# Designing an antibody against 3-aminobutyryl-CoA ammonia lyase

The target is 3-aminobutyryl-CoA ammonia lyase from Lentzea aerocolonigenes: MTTASLRVRIGGEEGHYGGGLVDGARVLKLFGDVLTEITVRTDGDEGLLSEYTEVKFHAPVRPGDFIEARGSVVRETRLRRVVELTAHKVIAARPDKAETAAEVLAEPELVCTATATTVVPREGS

The starting antibody Fv, numbered sequentially along each chain, is: VH: QVQLVQSGAEVKKPGASVKVSCKASGYTSTNIIINWVRQAPGQGLEWIGWIKLKTGFTKYNEKFKGRVTMTRDTSISTAYMELSRLRSDDTAVYYCATDANYTVLVLAYWGQGTLVTVSS VL: DIQMTQSPSSLSASVGDRVTITCKASQNIDDYLAWFQQKPGKAPKALIYSATNLQSGVPSRFSGSGSGTDFTLTISSLQPEDFATYYCQQVSSAPETFGQGTKLEIK

Predicted structure:
Amino acid sequence: MTTASLRVRIGGEEGHYGGGLVDGARVLKLFGDVLTEITVRTDGDEGLLSEYTEVKFHAPVRPGDFIEARGSVVRETRLRRVVELTAHKVIAARPDKAETAAEVLAEPELVCTATATTVVPREGS
Amino acid sequence: QVQLVQSGAEVKKPGASVKVSCKASGYTSTNIIINWVRQAPGQGLEWIGWIKLKTGFTKYNEKFKGRVTMTRDTSISTAYMELSRLRSDDTAVYYCATDANYTVLVLAYWGQGTLVTVSS
Amino acid sequence: DIQMTQSPSSLSASVGDRVTITCKASQNIDDYLAWFQQKPGKAPKALIYSATNLQSGVPSRFSGSGSGTDFTLTISSLQPEDFATYYCQQVSSAPETFGQGTKLEIK
């Protein structure tokens, strides 16, 4: 079973509007990087994201949070890799305590789940 | 138009090995996946596995794992399937086949078939 | 492994008849199913991909339906050239598997 994971810290410049939240699209970009690694492992090619069949946002993400994305191939046909994706907050920013405060969570908080499909397009088509 | 041309018929004794070739032409992509499917006389179709011509990545039907090896030679656009430790019930027509394109999951192009006869 | 069970195993019909062949998967395969026609001494010919989509060059009298576990190939008005053996194939996961075949014979 092919898997991949990536952990990043969400930068301050990634905040959206004055609410101090991160656009859901940022998590999808992280999933995109995980999907690319999976396709490199399965196909020797960066591949192409063909579709998301489901995306659910379970909790907000803030600048300063550390997010860990994980992907696991759950269906592999000759042409397609179907991947289940999860993103967890493992370190939470705590601006309520102090501007630079953060907390290592005892239990990672689920922030996003998704299902996506990658393919490898032909060259020169 | 994709064309798949296979090597000729083979007669083998039990315990021997056979290597069937499949030359692909008429395609515009290096990411062609060659599938191998066999059909025993009077029987249905049985998937053996596939090989990605560009990378050499393979997937084998567990039934044949340990006895089947798929390879390729990209310089002549040819895939190979070798089946070892042959038994009489390996007598079949062996086909290579590939998908219509990289998004359509159907074996649209087939070779002419290679009869492998295993007899004592 | 996913088992594919076709019904019937054989069928006799006349030119002009409507024929239905079914294929049942032992577990959900979504729409990852193809249909093939095979005549004696020939390689299989693809008819339907993704359960319902007609392959290029295949007459419109052929159609596919279903998803999940239950699938159907329909020939709306049999022609003399349609007498052959038909196979379904699941392409959802390895090992990819074919149904046992349905032989369609002239009555």
């Amino acid at each position: 079973m092919t898997t991949a994971s990536l952990r990043v810290r969400i930068g301050g410049e990634e905040g959206h509007y004055g609410g101090g939240l991160v656009d859901g699209a940022r998590v999808l970009k992280l999933f995109g990087d995980v999907l690319t690694e999976i396709t490199v492992r399965t196909d020797g090619d960066e591949g192409l994201l063909s579709e998301y069949t489901e995306v659910k946002f379970h909790a907000p993400v803030r600048p300063g949070d550390f997010i860990e994305a994980r992907g696991s191939v759950v269906r592999e046909t000759r042409l397609r890799r179907v991947v289940e994706l999860t993103a967890h907050k493992v370190i939470a920013a705590r601006p309520d305590k102090a501007e630079t405060a953060a907390e290592v969570l005892a239990e990672p908080e689920l922030v996003c789940t998704a299902t996506a499909t990658t393919v490898v397009p032909r060259e020169g088509s | 138009q994709v064309q798949l041309v296979q090597s000729g018929a083979e007669v083998k004794k039990p315990g021997a090995s056979v290597k069937v070739s499949c030359k692909a032409s008429g395609y515009t992509s290096t990411n062609i996946i060659i599938n191998w499917v066999r059909q025993a006389p009077g029987q249905g179709l049985e998937w053996i596995g596939w090989i990605k011509l560009k990378t050499g990545f393979t997937k084998y039907n567990e039934k044949f794992k340990g006895r089947v090896t798929m390879t390729r030679d990209t310089s002549i656009s040819t895939a190979y399937m070798e089946l070892s430790r042959l038994r009489s019930d390996d007598t079949a027509v062996y086909y290579c086949a590939t998908d219509a394109n990289y998004t359509v999951l159907v074996l649209a192009y087939w070779g002419q078939g290679t009869l492998v006869t295993v007899s004592s | 492994d996913i088992q594919m069970t076709q019904s019937p195993s054989s069928l006799s019909a006349s030119v002009g008849d409507r024929v239905t062949i079914t294929c049942k998967a032992s577990q959900n395969i979504d729409d990852y199913l193809a249909w093939f026609q095979q005549k004696p001494g020939k390689a299989p010919k693809a008819l339907i991909y993704s359960a319902t989509n007609l392959q290029s060059g295949v007459p419109s009298r052929f159609s596919g339906s279903g998803s999940g576990t239950d699938f159907t190939l329909t020939i709306s008005s049999l022609q003399p050239e349609d007498f052959a053996t038909y196979y379904c194939q699941q392409v959802s996961s390895a090992p990819e598997t074919f149904g046992q075949g349905t032989k369609l014979e002239i009555k």

Every structure and outcome here is a computed prediction, and none comes from measurement.

## Candidate 1

Heavy K52 forms a salt bridge with target D43, and light S92 hydrogen-bonds to target R75. Heavy S29 grazes target E123, while light I29 has no stable contact. Do heavy S29Y and K52S, with light I29Y and S92K, cost any predicted binding?

Yes, predicted binding falls, and the starting design remains the running best. The candidate cannot be placed reliably on the target. Removing a salt bridge and putting lysine near an arginine are plausible causes, though neither is tested alone.

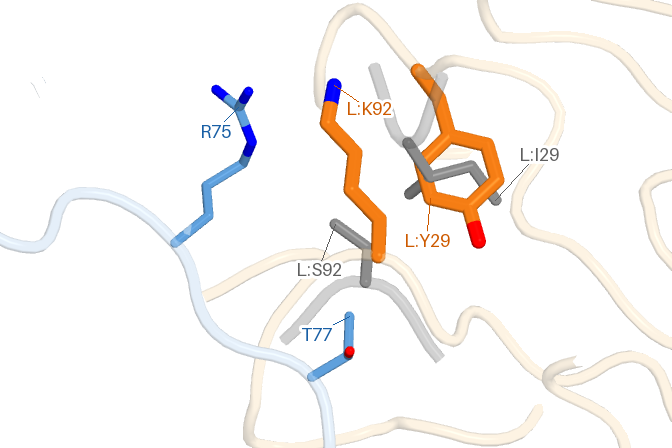
Light S92K and I29Y are shown with old side chains in gray, new ones in orange, and target R75 and T77 in blue. Dashes in these pictures mark polar contacts in a single prediction; some don't hold up in repeat predictions, and the text doesn't count them.

## Candidate 2

Heavy I33 and N35 rest against target R78, heavy D99 forms a salt bridge with it, and heavy K52 pairs with target D43. Would a candidate with heavy I33Y, N35K, K52L and D99E be expected to outcompete the running best?

No, it is predicted to lose, and its binding geometry is uncertain. Three larger side chains, one of them positive, may crowd or repel target R78.

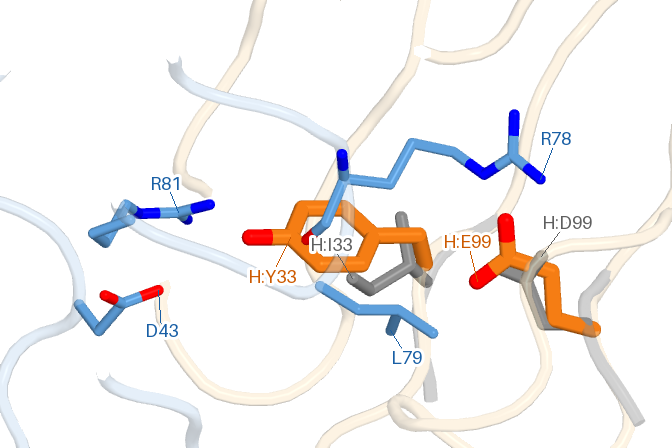
Heavy I33Y and D99E are overlaid on the earlier design's pose, with target D43, R78, L79 and R81.

## Candidate 3

Heavy L107, in CDR-H3, lies against target R78. Does heavy L107V hurt or help modelled binding?

It hurts modelled binding. No dependable arrangement of the complex emerges, but valine is shorter than leucine and may fail to reach the arginine.

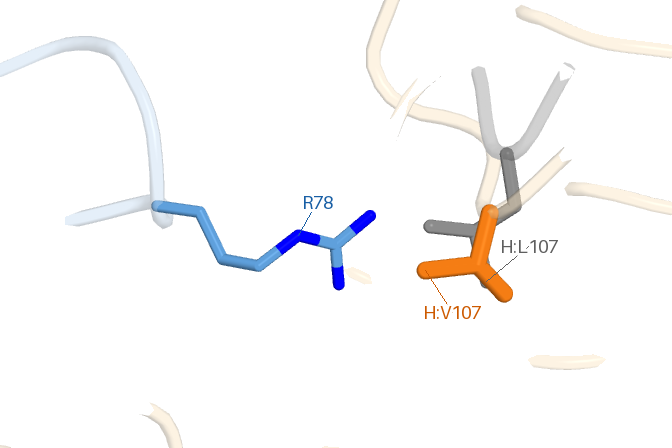
Heavy L107V is shown with target R78.

## Candidate 4

Heavy Y102 contacts target V119, P121 and R122. How does heavy Y102V affect the computed thermodynamic favourability of binding?

Computed favourability goes down, and the new contacts are uncertain. In this background, a small hydrophobic side chain may be a poor replacement for the broad tyrosine ring.

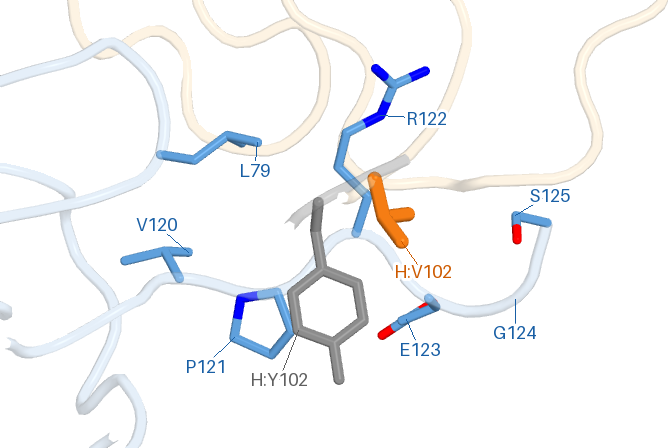
Heavy Y102V is shown with target L79 and the stretch from V120 to S125.

## Candidate 5

Heavy D99 pairs with the charge of target R78 and touches target L79. Is predicted binding impaired by heavy D99W?

Yes, it is predicted to be impaired, with no clear placement on the target. Tryptophan is bulky and neutral, so the likely problem is that target R78 loses both room and a charge partner.

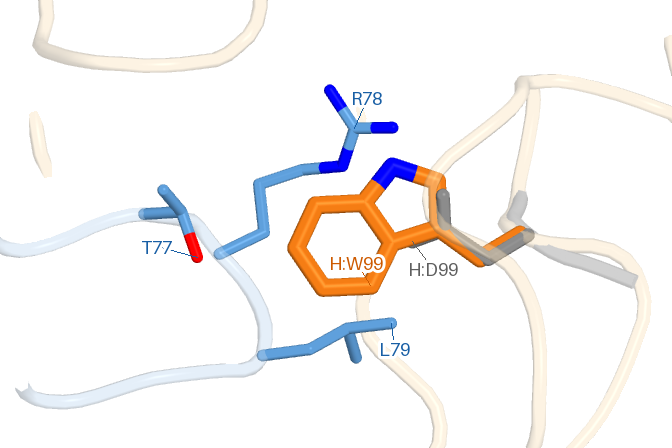
Heavy D99W is overlaid on the earlier design's pose, with target T77, R78 and L79.

## Candidate 6

Consider heavy L105E, which replaces a CDR-H3 leucine lying against target T77, R78 and L79. Does it raise, lower or preserve predicted binding?

It raises predicted binding greatly, and this candidate becomes the running best. The glutamate still lies against target R78 and L79. It adds hydrogen bonds to target T77 and the backbone of L79 and R80, plus a salt bridge with target R80, although heavy F57 loses contact with target T42. A carboxylate probably suits this positive segment because it accepts hydrogen bonds that leucine cannot.

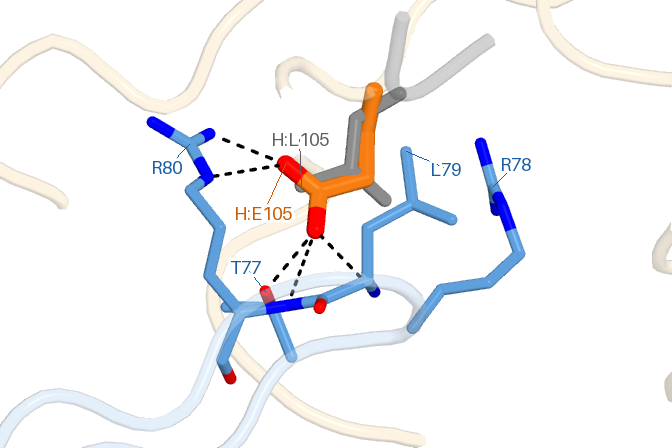
Heavy L105E is shown with target T77, R78, L79 and R80.

## Candidate 7

Heavy I33, in CDR-H1, touches target R78. Does heavy I33Y alone cost any predicted binding?

Yes, the predicted loss is large. Yet the tyrosine hydrogen-bonds to target D43 and R81 and contacts target R78 and L79, while heavy K54 gains a salt bridge with target D45. These contacts do not explain the loss. One possibility is that the ring competes for space with heavy K52, which also reaches target D43.

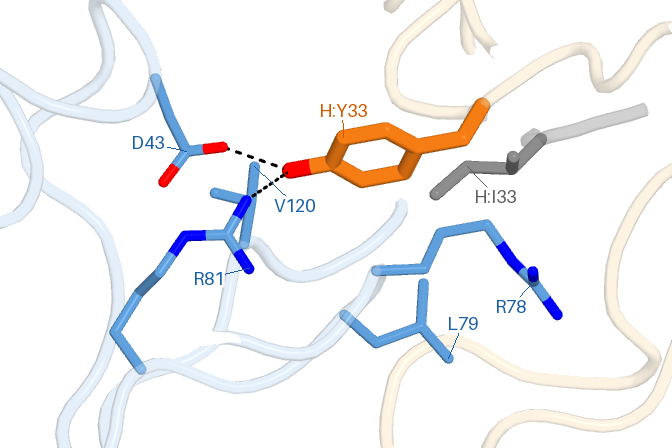
Heavy I33Y is shown with target D43, R78, L79, R81 and V120.

## Candidate 8

Heavy I33 touches target R78, and light S93 has no consistent partner. Heavy K52 pairs with target D43 but sits near the like charge of target R81. Would heavy I33Y and K52L with light S93Q be expected to outcompete the running best?

Yes, the combination is predicted to win, and all three substitutions are carried forward. Heavy Y33 again hydrogen-bonds to target D43 and R81, heavy L52 settles against target D43 and V120, and light Q93 grazes target E76. Heavy T55 also gains a hydrogen bond to the backbone of target D43.

Since the tyrosine fares badly alone, its companions matter. Leucine plausibly accommodates the ring better than lysine does, though a contribution from light Q93 cannot be excluded.

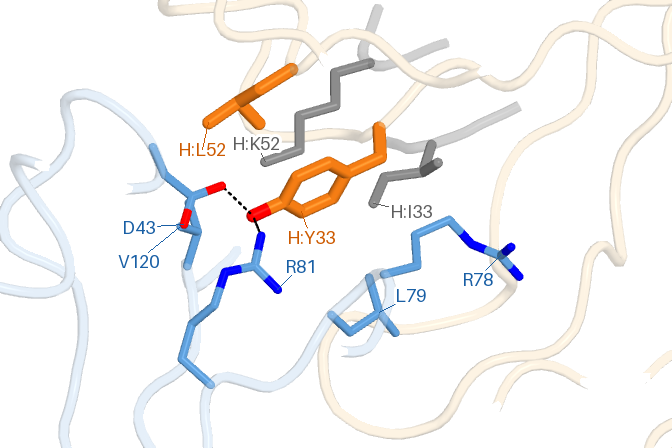
Heavy I33Y and K52L are shown with target D43, R78, L79, R81 and V120.

## Candidate 9

Heavy T103 hydrogen-bonds through its backbone to target R80. Does heavy T103G hurt or help modelled binding?

It does neither: modelled binding is about the same, so the running best keeps threonine. Glycine only brushes target L79, and some contacts with target V119 and R122 disappear. Gains elsewhere, including a salt bridge from heavy K54 to target D45, may compensate.

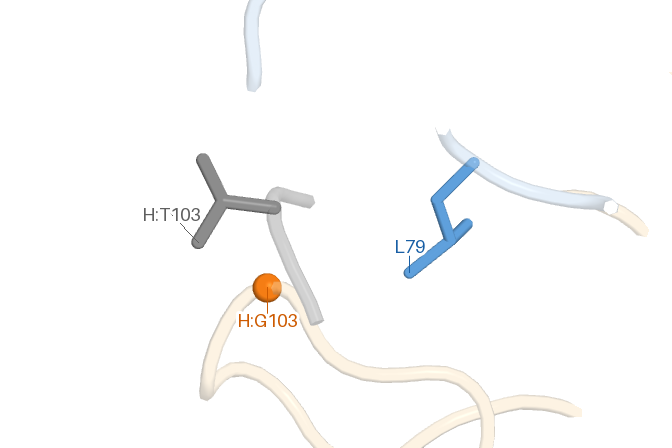
Heavy T103G is shown with target L79.

## Candidate 10

Heavy E105 hydrogen-bonds to target T77 and the L79 backbone, and forms a salt bridge with target R80. How does heavy E105W affect the computed favourability of binding?

Computed favourability drops sharply. Tryptophan lies against target L79 and R80, and its backbone hydrogen-bonds to target R78, but the carboxylate's interactions are gone. As with the original leucine, hydrophobic contact seems a poor substitute for them.

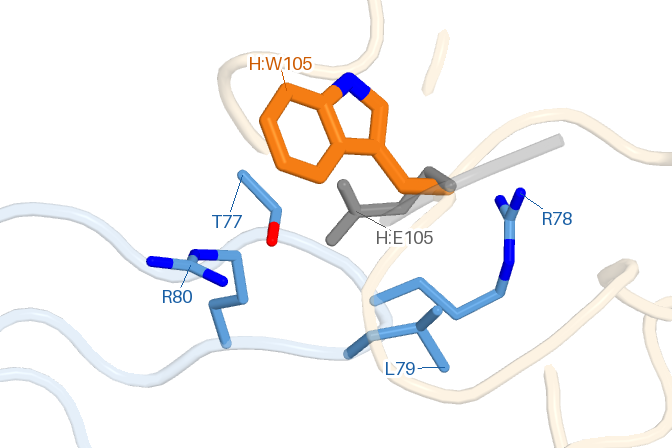
Heavy E105W is shown with target T77, R78, L79 and R80.

## Candidate 11

Heavy T55, in CDR-H2, hydrogen-bonds to the backbone of target D43 and touches target G44. Is predicted binding impaired by heavy T55V?

Yes, it is predicted to weaken. Valine makes only glancing contact with those two residues. It resembles threonine in shape but has a methyl in place of the hydroxyl, so the missing hydrogen bond is the likely cause.

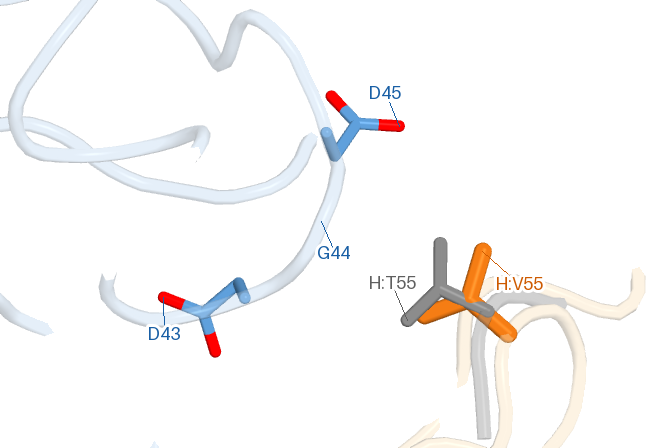
Heavy T55V is shown with target D43, G44 and D45.

## Candidate 12

Consider heavy A100S, Y102T and V104I with light A94P. The backbone of heavy A100 hydrogen-bonds to target R122, heavy Y102 contacts target V119, P121 and R122, and heavy V104 skims target L79 and R80. Light A94 has no lasting contact. Does this set raise, lower or preserve predicted binding?

It raises predicted binding and becomes the running best. Light P94 now rests against target E76. Heavy S100 has no stable contact, and heavy T102 and I104 only brush target L79. Elsewhere, heavy N31 gains contact with target P121 and R122, and heavy K54 pairs with target D45.

CDR-H1 may be taking over the tyrosine's role, while proline may stiffen CDR-L3. No single substitution can be credited, but a ring at heavy 102 is evidently dispensable here.

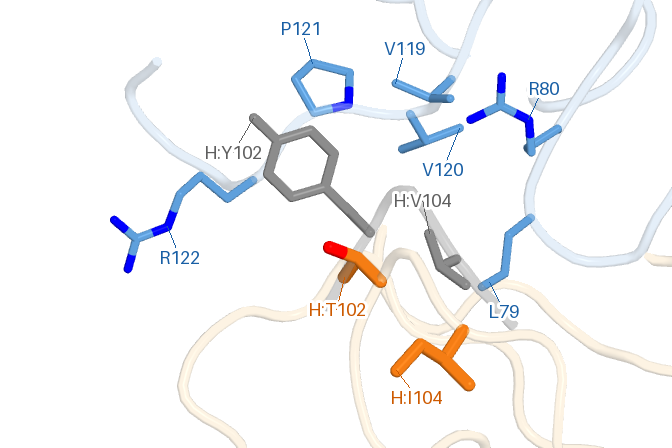
Heavy Y102T and V104I are shown with target L79, R80 and V119 through R122.

## Candidate 13

Heavy Y33 hydrogen-bonds to target D43 and R81, heavy N35 to target R78, and heavy E105 to target T77 and the backbone of R78 and L79. Do heavy Y33F, N35W and E105Q cost any predicted binding?

Yes, much of the predicted binding is lost, and the complex has no trustworthy geometry. The missing hydroxyl, the added bulk beside target R78 and the neutralised carboxylate could each contribute.

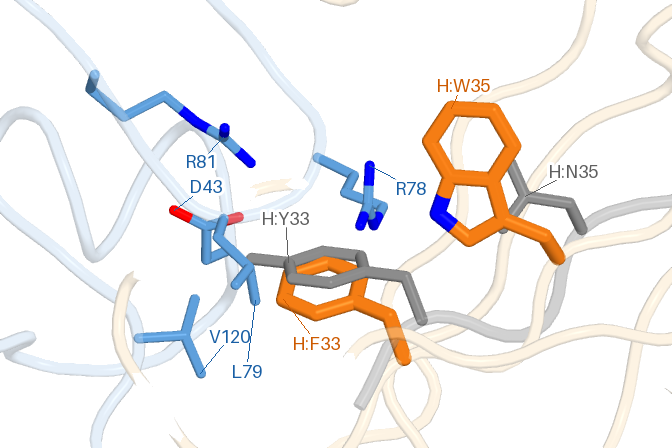
Heavy Y33F and N35W are shown with target D43, R78, L79, R81 and V120.

## Candidate 14

Heavy K59 forms a salt bridge with target E76. Heavy N101 lightly touches target L79, as light Q89 does target R78. Would heavy K59L and N101S with light Q89W be expected to outcompete the running best?

No, this candidate is predicted to lose. Heavy L59 merely grazes target E76, and heavy S101 stays marginal. Light W89 presses against target R78 and light S92 regains its hydrogen bond to target R75, but these gains may not repay the lost salt bridge.

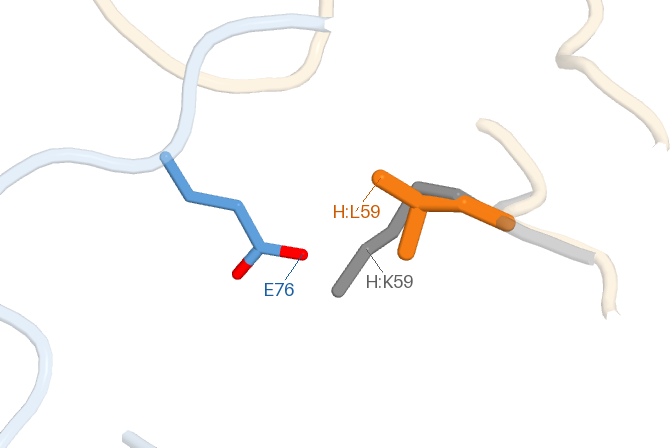
Heavy K59L is shown with target E76.

## Candidate 15

Heavy N35 hydrogen-bonds to target R78, heavy L52 contacts target D43 and V120, and light S92 skims target R75, E76 and T77. Do heavy N35D and L52V with light S92W hurt or help modelled binding?

They hurt modelled binding badly. Heavy D35 gains a salt bridge with target R78, and light W92 lies against target R75, hydrogen-bonding to it through its own backbone. However, heavy V52 loses steady contact, and heavy Y33 no longer bonds to target D43. Loosening that patch may outweigh the gains, though the three effects cannot be separated.

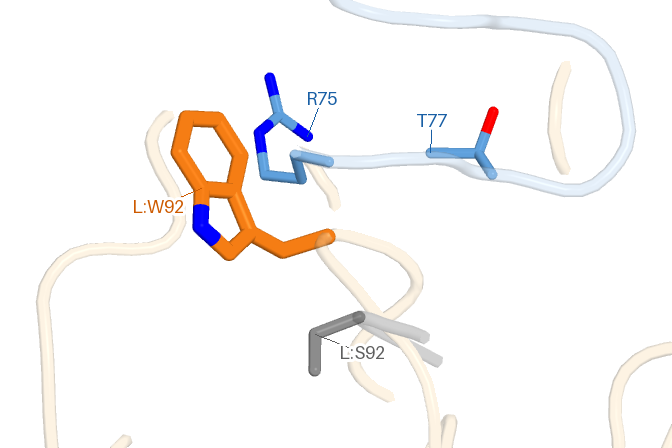
Light S92W is shown with target R75 and T77.

## Candidate 16

Heavy T55 bonds to the backbone of target D43, heavy L107 flanks target R78, and light Y32 lies against target R75 and T77. How do heavy T55F and L107P with light Y32F affect the computed favourability of binding?

Computed favourability falls steeply. Heavy F55 only grazes target R122, heavy P107 scarcely reaches target R78, and light F32 contacts target T77 and R80. Losing the hydrogen bond and the leucine's packing probably matters, as the single substitutions at both heavy positions suggest.

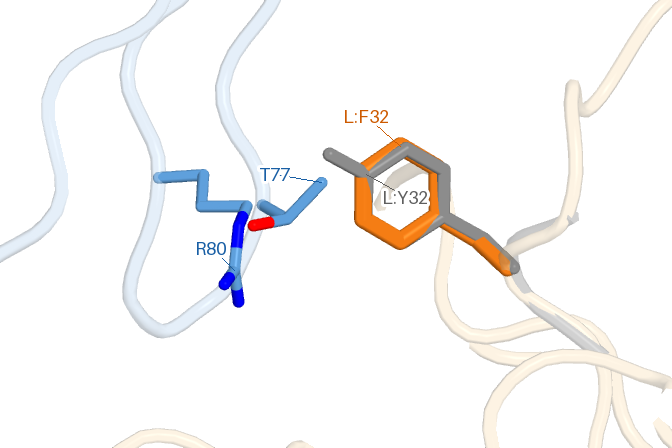
Light Y32F is shown with target T77 and R80, with the old binder overlaid on the new pose.

## The final design

Candidate 12 is the overall best and is predicted to bind far better than the start. It carries heavy I33Y, K52L, A100S, Y102T, V104I and L105E, with light S93Q and A94P.

Its sequence is: VH: QVQLVQSGAEVKKPGASVKVSCKASGYTSTNIYINWVRQAPGQGLEWIGWILLKTGFTKYNEKFKGRVTMTRDTSISTAYMELSRLRSDDTAVYYCATDSNTTIEVLAYWGQGTLVTVSS VL: DIQMTQSPSSLSASVGDRVTITCKASQNIDDYLAWFQQKPGKAPKALIYSATNLQSGVPSRFSGSGSGTDFTLTISSLQPEDFATYYCQQVSQPPETFGQGTKLEIK

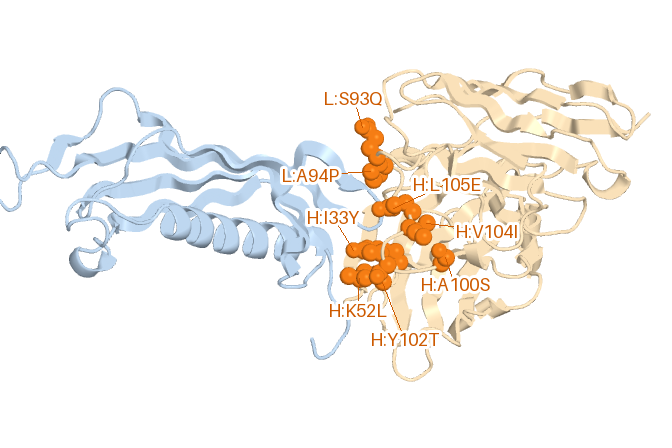
The whole final complex shows the target in pale blue and the binder in pale orange, with side chains that differ from the start as orange spheres.

## What this target wants

The predictions favour an acidic, closely fitted site around target R78. Heavy D99 and light E96 supply salt bridges, heavy N35 adds a hydrogen bond, and heavy Y33, W50 and L107 provide packing. The clearest single gain comes from glutamate at heavy 105, which hydrogen-bonds to target T77 and the adjoining loop backbone.

Around target D43, they favour threonine's hydroxyl at heavy 55, and tyrosine at heavy 33 when accompanied by heavy L52 and light Q93. Further out, heavy K54, heavy K59 and light D30 match the charges of target D45, E76 and R75 respectively, while the small polar heavy T30 and N31 hold the target loop from V120 to E123.

The predictions disfavour tryptophan in place of the acids at heavy 99 and 105, a shorter side chain at heavy 107, a hydrophobic one at heavy 55, and heavy Y33 introduced alone. Extra contacts do not guarantee better predicted binding, so each substitution is best judged together with its neighbours.